# Substitutions in a nanobody directed at a Xenorhabdus peptidase C39 domain-containing protein

Target sequence: MSDNLLAGLVLIAGYHGVNLDSQMIKQRFCDENGNVGVTQCLLAAKKNALYARVVKKKIERLKYIQLPALILNKDKSFFILLRAEEDKFLIYDIENKNTKVIDKEKFCNIYTEELLMVSSPKSQGASML

Starting nanobody, numbered sequentially along the chain: EVQLVESGGGLVQAGGSLRLSCAASGFITRDDYFYWYRQAPGKEREWVAAIDVFFFTKYADSVKGRFTISRDNSKNTVYLQMNSLKPEDTAVYYCNVKDYRNLEDVTEYWGQGTQVTVSS

A model of the two together, with the target as the first chain:
Amino acid sequence: MSDNLLAGLVLIAGYHGVNLDSQMIKQRFCDENGNVGVTQCLLAAKKNALYARVVKKKIERLKYIQLPALILNKDKSFFILLRAEEDKFLIYDIENKNTKVIDKEKFCNIYTEELLMVSSPKSQGASML
Amino acid sequence: EVQLVESGGGLVQAGGSLRLSCAASGFITRDDYFYWYRQAPGKEREWVAAIDVFFFTKYADSVKGRFTISRDNSKNTVYLQMNSLKPEDTAVYYCNVKDYRNLEDVTEYWGQGTQVTVSS
């Protein structure tokens, strides 16, 4: 579980042009038990000039937020949300390295309404999108 | 809408190398998946390689270690570097993209293909 969270952060950072060293993060930011959870990922992001925060967002709001983001699933796993539309969601399964389009009903069954939003000053100033 | 143009095919001797290119036009998205497929005479089209939004690559077993897919988002171009070519690699190579810009109607686009012929 924690490996998928850190792996997801590294992928989103790379999407923004920021190269995170997952081994260094595991060494420097683990908790007392050697785990890299959400708190440790927030600290690691801050130290690498990324803006990351945990937020609660209802499904209807996801089409308005900055993506990609890490969504927390009900089974405590994480997916990357790449795109959100009214009734369709593009998600990336980090463990299996595949992308799927799922409808709103299926997304509702997995999404906790919690997510980790990640952004970078680089991408915020680079795109006209 | 999206047009794909493959190039770089040709005749090469066994053990040689070729680099295929697939230039995409129409629009740019970082979320698209790019694929290479090939079709030998009398055979069904088969998947060769894929590269995803995070640049992870996957390969068919028959080409693993010899072929490398890459992408350059600034040029909307996908490449297939083919090394240590064998006569059984002879085929028409096709570029394919899945366009996720409209999730209600995910569309696949195909190029016209480029011929690769490997002589012994």

All structures and binding outcomes here are predictions from modelled interfaces, not measurements.

## Arg30His, Phe56Met and Glu104Arg

At first pass, Arg30His, Phe56Met and Glu104Arg together seemed neutral for predicted binding. In CDR1, Arg30 had packed against target Tyr15 and hydrogen-bonded to its backbone, whereas histidine rested on target Ser127 and Met128. In CDR2, methionine kept the phenylalanine's contacts with target Leu11 and Lys97. In CDR3, Arg104 replaced a like-charge approach to target Glu85 with a salt bridge to target Asp87. Gains and losses may have cancelled, and the starting design remained the template for the next variant.

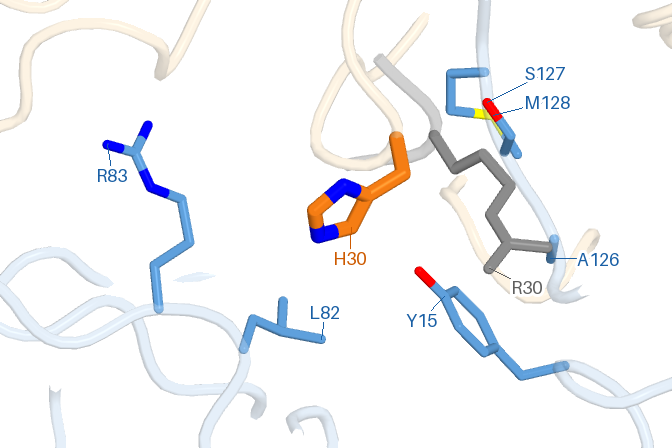
Arg30His near target Tyr15, Ser127 and Met128, with the old side chain gray, the new one orange and target residues blue. These views use one predicted model apiece and draw its polar contacts as dashes; some don't hold up in repeat predictions, and the text doesn't count them.

## Tyr33Thr, Glu104Arg and Thr107Pro

According to the model, combining Tyr33Thr, Glu104Arg and Thr107Pro likely enhanced binding. Tyr33 had packed on and hydrogen-bonded to target Thr99, which the smaller threonine only grazed. Arg104 lay at the fringe of target Glu85 and Lys88, and binder position 107 made no lasting contact with either side chain. Removing a negative charge near Glu85 may have helped, although the preceding variant had done so without a net gain. All three substitutions entered the template.

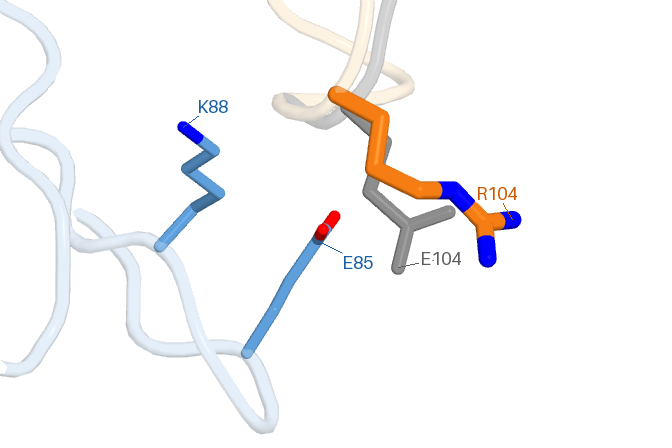
Glu104Arg beside target Glu85 and Lys88.

## Thr33Tyr, Tyr100Gln and Leu103Tyr

The variant with Thr33Tyr, Tyr100Gln and Leu103Tyr fell far below the template in predicted binding, and no reliable complex emerged. Binder Tyr100 had covered target Leu90, Thr99 and Val101, while binder Leu103 had nestled among target Arg83, Glu85, Lys88, Phe89, Leu90 and Val101. Since the starting design had accommodated Tyr33, the likelier causes were the loss of a ring at 100 or the added bulk at 103. The template was kept.

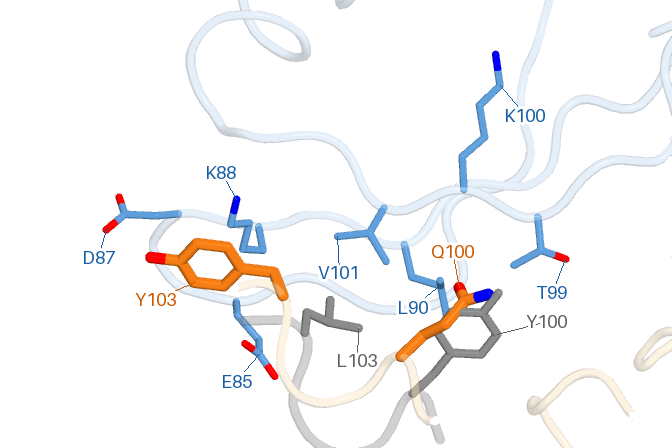
Leu103Tyr and Tyr100Gln, overlaid on the earlier pose, near target Lys88, Leu90, Thr99 and Val101.

## Arg30Tyr, Phe54Arg and Asn102Arg

Placed in the template, Arg30Tyr, Phe54Arg and Asn102Arg appeared strongly unfavorable to modelled binding and were discarded. Binder Phe54 had occupied a hydrophobic patch formed by target Leu11, Tyr15, Ile80, Leu82 and Tyr92, where a charged arginine would probably be costly to bury. Binder Arg30 had also held target Tyr15, whereas Asn102 had only brushed target Glu85. The variant's position was too uncertain to assign new contacts.

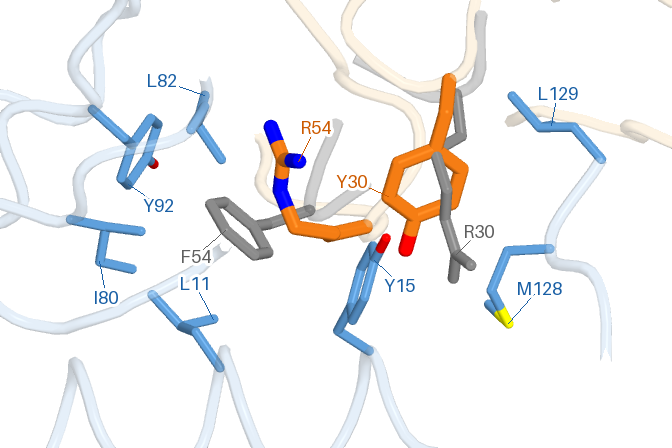
Phe54Arg and Arg30Tyr with target Leu11, Tyr15, Ile80, Leu82 and Tyr92.

## Arg30Trp, Phe56His and Leu103Tyr

Arg30Trp, Phe56His and Leu103Tyr made the nanobody a much worse predicted binder, without a dependable binding mode. They altered the side chains that had met target Tyr15, the target's Leu11, Tyr92 and Lys97, and the site around target Leu90, respectively. Tyrosine at binder position 103 had now accompanied two steep declines, which suggested a poor fit without proving it. None was retained.

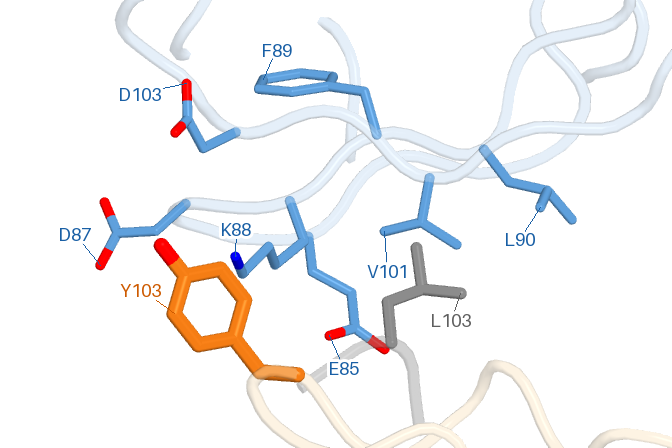
Leu103Tyr, overlaid on the earlier pose, among target Glu85, Lys88, Phe89, Leu90 and Val101.

## Arg30Gly, Phe56Tyr and Leu103Arg

In the variant carrying Arg30Gly, Phe56Tyr and Leu103Arg, the computed interaction was greatly weakened, and the model could not place the nanobody with confidence. Glycine removed the side chain that had gripped target Tyr15, and arginine brought positive charge to a site flanked by target Arg83 and Lys88. Either seemed more disruptive than adding a hydroxyl to the ring near target Lys97. The template stood.

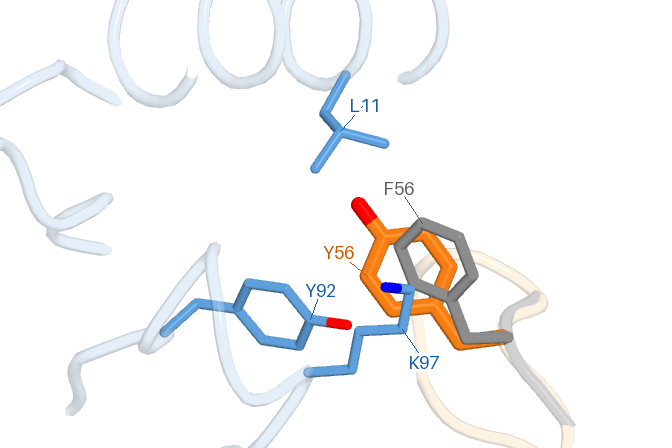
Phe56Tyr, overlaid on the earlier pose, beside target Leu11, Tyr92 and Lys97.

## Phe54Val

Phe54Val alone seemed to hurt predicted binding severely. Phenylalanine had reached target Leu11, Tyr15, Ile80, Leu82 and Tyr92, but valine reached only Tyr92. Binder Val53 moved its packing from target Tyr15 to Leu82, and binder Arg30 and Asp31 lost their hydrogen bonds to Tyr15. Hydrophobicity was evidently insufficient: the large ring probably both filled the patch and steadied its neighbors. Phe54 was kept.

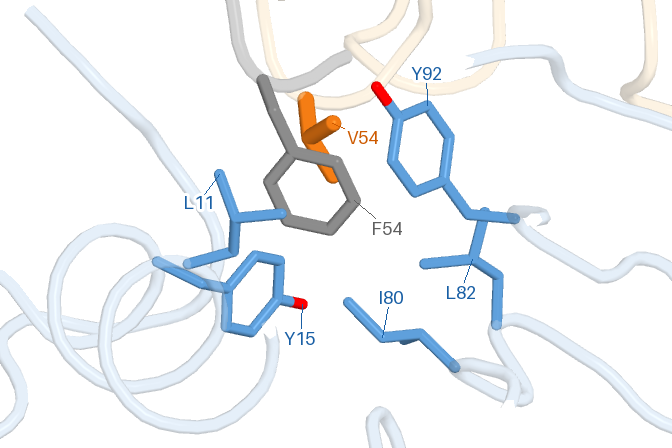
Phe54Val against target Leu11, Tyr15, Ile80, Leu82 and Tyr92.

## Lys58Arg

The model indicated that Lys58Arg likely had little effect on binding. Lysine had packed on target Lys97 and hydrogen-bonded to its backbone, while arginine's broader guanidinium group bonded to the backbones of both Asn96 and Lys97. Binder Phe56 meanwhile lost its packing on target Leu11 and Tyr92, perhaps offsetting the gain. The template was unchanged.

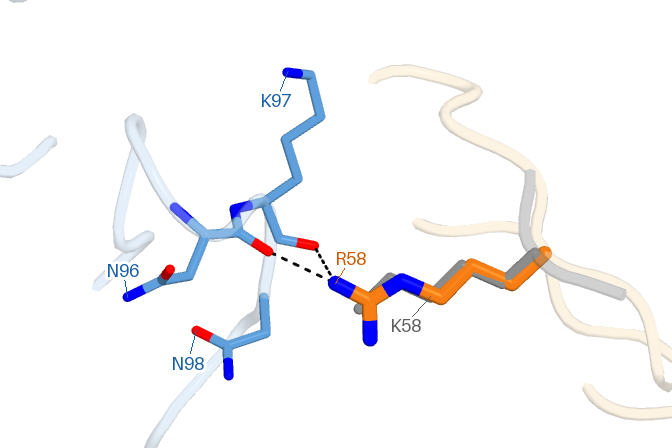
Lys58Arg beside target Asn96, Lys97 and Asn98.

## Asp52Trp, Phe54Trp and Tyr100Glu

With Asp52Trp, Phe54Trp and Tyr100Glu, predicted binding lagged far behind the template, and no credible complex formed. Binder Asp52 had hydrogen-bonded to target Tyr92, and tryptophans at both 52 and 54 may have crowded that region. Glutamate also put a charge where a ring had covered target Leu90 and Val101. The effects could not be separated, and all three were dropped.

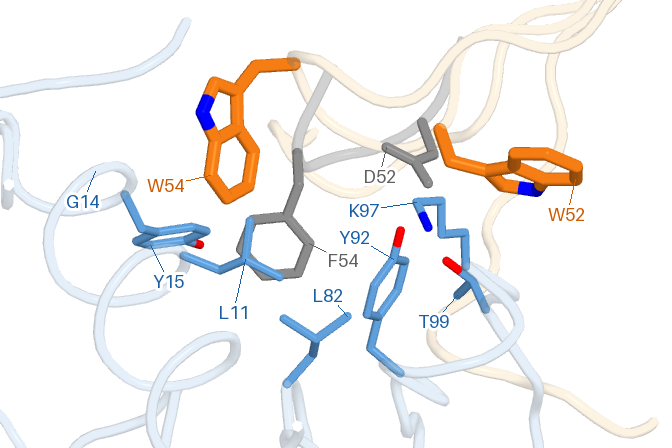
Phe54Trp and Asp52Trp, overlaid on the earlier pose, near target Leu11, Tyr15, Leu82 and Tyr92.

## Phe56Gln, Tyr100Phe and Arg104Ile

Together, Phe56Gln, Tyr100Phe and Arg104Ile appeared inconsequential for predicted binding and were not adopted. Binder Phe100 reproduced the tyrosine's packing and its backbone hydrogen bond to target Arg83, suggesting that the ring mattered more than the hydroxyl. Binder Gln56 still lay against target Leu11 and Lys97, though no longer Tyr92, and Ile104 remained peripheral. Hydrogen bonds from binder Asp31 and Lys58 disappeared at no evident net cost.

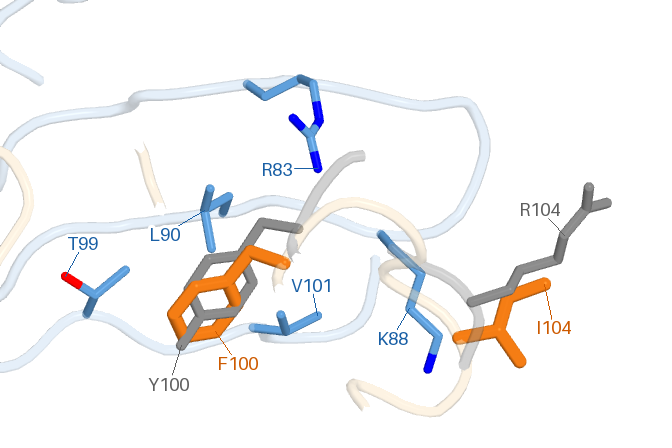
Tyr100Phe and Arg104Ile with target Arg83, Lys88, Leu90, Thr99 and Val101.

## Arg30Tyr, Phe54Ile and Tyr100Gly

Arg30Tyr, Phe54Ile and Tyr100Gly left the nanobody a far poorer predicted binder with no trustworthy orientation. Isoleucine, like valine, probably could not span the patch around target Leu11 and Leu82. Glycine stripped away the ring over target Leu90, and the arginine that had held target Tyr15 was also gone. The variant was set aside.

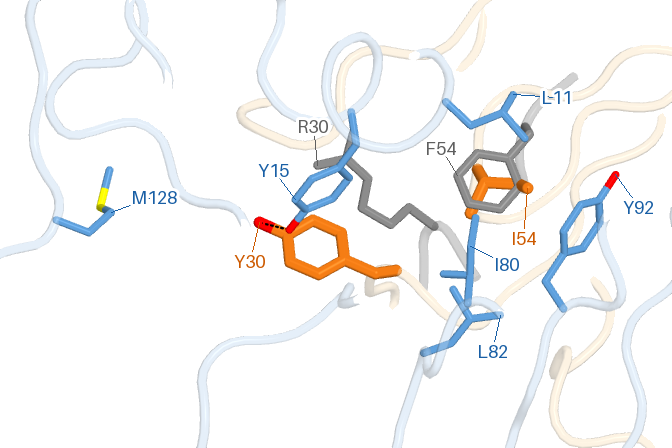
Phe54Ile and Arg30Tyr near target Leu11, Tyr15, Ile80, Leu82 and Tyr92.

## Asp31Leu, Tyr100His and Leu103Trp

In the variant with Asp31Leu, Tyr100His and Leu103Trp, the modelled interaction was much weaker. Binder Leu31 exchanged a hydrogen bond to target Tyr15 for packing on Tyr15 and Leu82. His100 only skimmed target Arg83 and Leu90, losing the tyrosine's packing and backbone bond. Trp103 kept most of the leucine's neighbors but lost target Glu85. The larger residue may have displaced CDR3, or histidine may have been too small and polar. The template stayed.

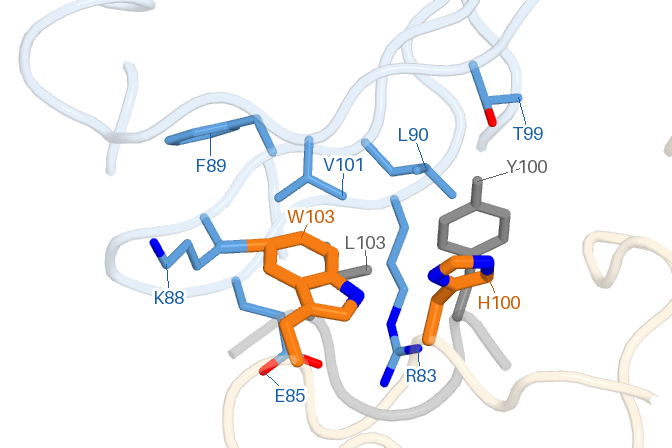
Leu103Trp and Tyr100His near target Arg83, Glu85, Lys88, Leu90 and Val101.

## Asp31Phe, Val53Pro and Arg104Glu

The combination of Asp31Phe, Val53Pro and Arg104Glu seemed to hurt predicted binding and was not kept. Binder Phe31 packed on target Tyr15 and Leu82 in place of the aspartate's hydrogen bond. Pro53 gave up the valine's packing on target Tyr15 and Tyr92, and Glu104 brought negative charge close to target Glu85 and Asp87. Binder Phe54 also left Tyr15, and binder Tyr100 lost its backbone bond to target Arg83, so looser packing and repulsion may both have contributed.

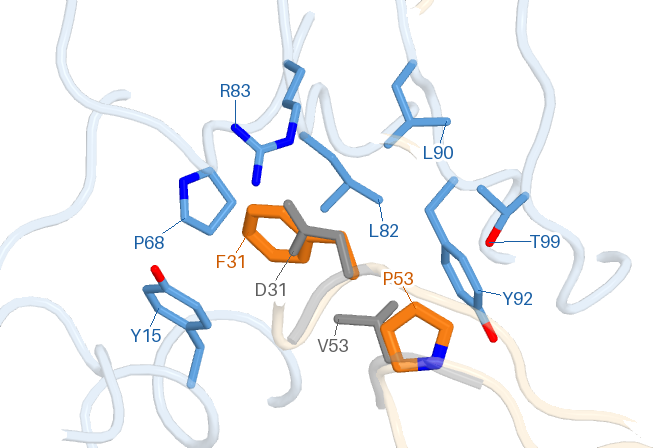
Asp31Phe and Val53Pro near target Tyr15, Leu82, Tyr92 and Thr99.

## Phe56Tyr, Lys58Arg and Arg101Tyr

By the model's account, Phe56Tyr, Lys58Arg and Arg101Tyr likely enhanced binding, and all three joined the template. The contacts explained this poorly. Binder Tyr56 kept only target Lys97, Arg58 made no persistent contact, and Tyr101, like the arginine before it, scarcely met target Arg83. Elsewhere, binder Tyr100 gained a hydrogen bond to the backbone of target Thr99 and binder Asp31 packed on target Leu90, while binder Leu103 lost its backbone bond to target Glu85. Removing a positive charge near Arg83 may have helped, but this was not tested alone.

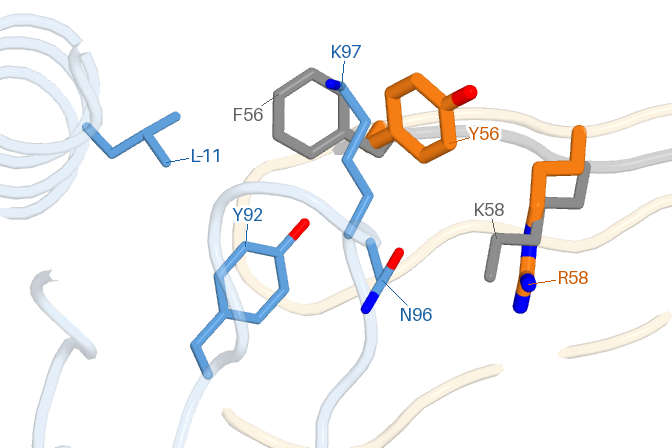
Phe56Tyr and Lys58Arg with target Leu11, Tyr92, Asn96 and Lys97.

## Asp105Asn

The predicted binding of the Asp105Asn variant paralleled that of the template. Neither side chain at this CDR3 position engaged the target steadily, so the charge there apparently mattered little. Aspartate was retained.

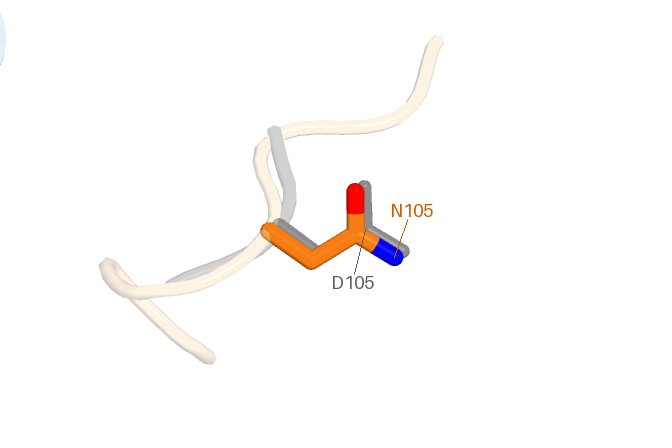
Asp105Asn, with no target residue close enough to be drawn.

## Glu108His

Introduced into the template, Glu108His appeared favorable to predicted binding and was carried forward. Neither residue made lasting contact with the target, but binder Arg104 gained a salt bridge to target Asp87. The effect was presumably indirect, perhaps through a change in the shape or local charge of CDR3 that freed the arginine.

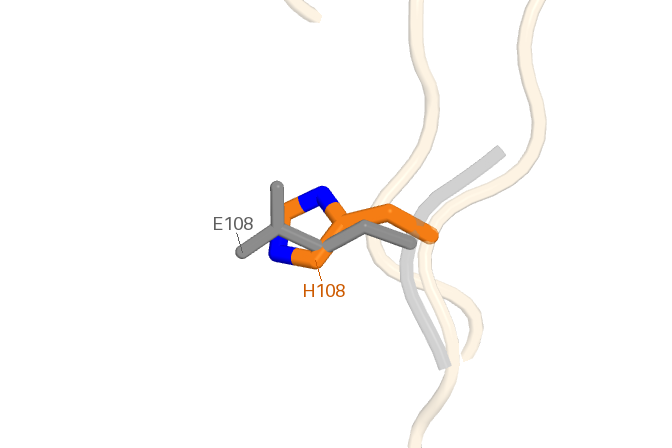
Glu108His, with no target residue near enough to show.

## Arg30Lys, Asp31Leu and Leu103Arg

Arg30Lys, Asp31Leu and Leu103Arg made the nanobody bind far worse in the model and were rejected. Binder Lys30 packed on target Tyr15 without the backbone hydrogen bond. Leu31 touched target Leu82 and Arg83 but forfeited the aspartate's salt bridge to Arg83 and hydrogen bond to Tyr15. Arg103 left the leucine's site altogether, while binder Tyr100 lost its hydrogen bonds and binder Arg104 its salt bridge. This suggested that Leu103 had helped anchor the whole loop.

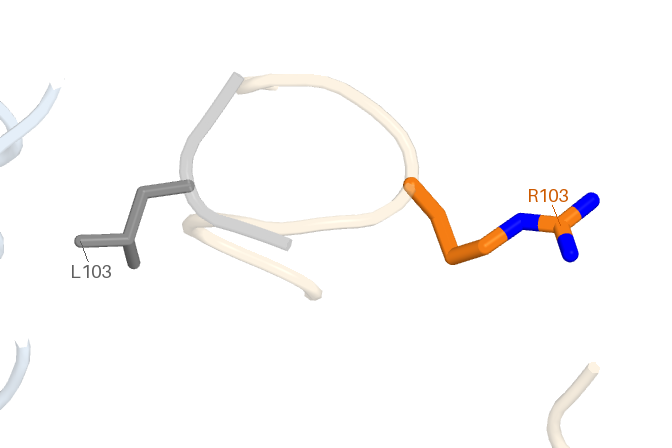
Leu103Arg, with the old binder overlaid on the new pose and no target residue close enough to be drawn.

## The final design and the target's preferences

The best design was the template obtained with Glu108His, which also carried Tyr33Thr, Phe56Tyr, Lys58Arg, Arg101Tyr, Glu104Arg and Thr107Pro. Its predicted binding far exceeded that of the starting nanobody, and its interface was modelled with confidence.

Final sequence: EVQLVESGGGLVQAGGSLRLSCAASGFITRDDTFYWYRQAPGKEREWVAAIDVFFYTRYADSVKGRFTISRDNSKNTVYLQMNSLKPEDTAVYYCNVKDYYNLRDVPHYWGQGTQVTVSS

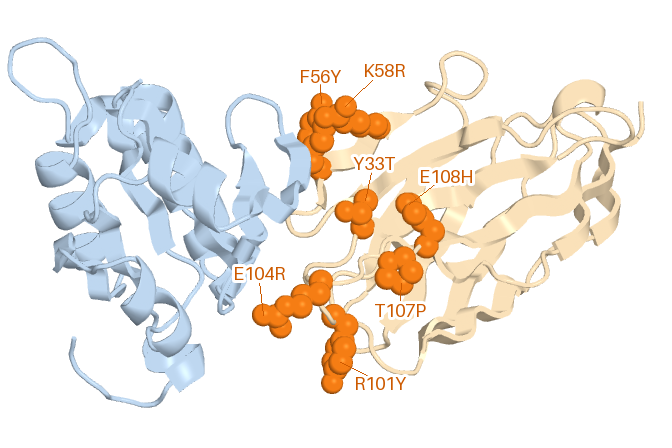
The final complex, with the target pale blue, the binder pale orange and side chains that differ from the start as orange spheres.

The predictions favored two hydrophobic anchors. In CDR2, Phe54 filled the patch of target Leu11, Tyr15, Ile80, Leu82 and Tyr92, supported by binder Val53 and Asp52. In CDR3, a tyrosine or phenylalanine at 100 and leucine at 103 covered target Leu90 and Val101. Only Phe54 was tested alone, but every variant replacing Leu103 was predicted to bind far worse.

Around these anchors, the predictions favored complementary polar groups: binder Arg30 at the backbone of target Tyr15, binder Asp31 at target Tyr15 and Arg83, and binder Arg104 at target Asp87. Lysine or arginine at binder position 58 could meet the backbone of target Lys97, and position 56 accepted varied side chains. The changes to avoid, as far as these mostly combined substitutions showed, were shrinking or charging position 54, losing the six-membered ring at 100, adding bulk or charge at 103, making 31 hydrophobic, and placing an acid at 104 beside target Glu85 and Asp87.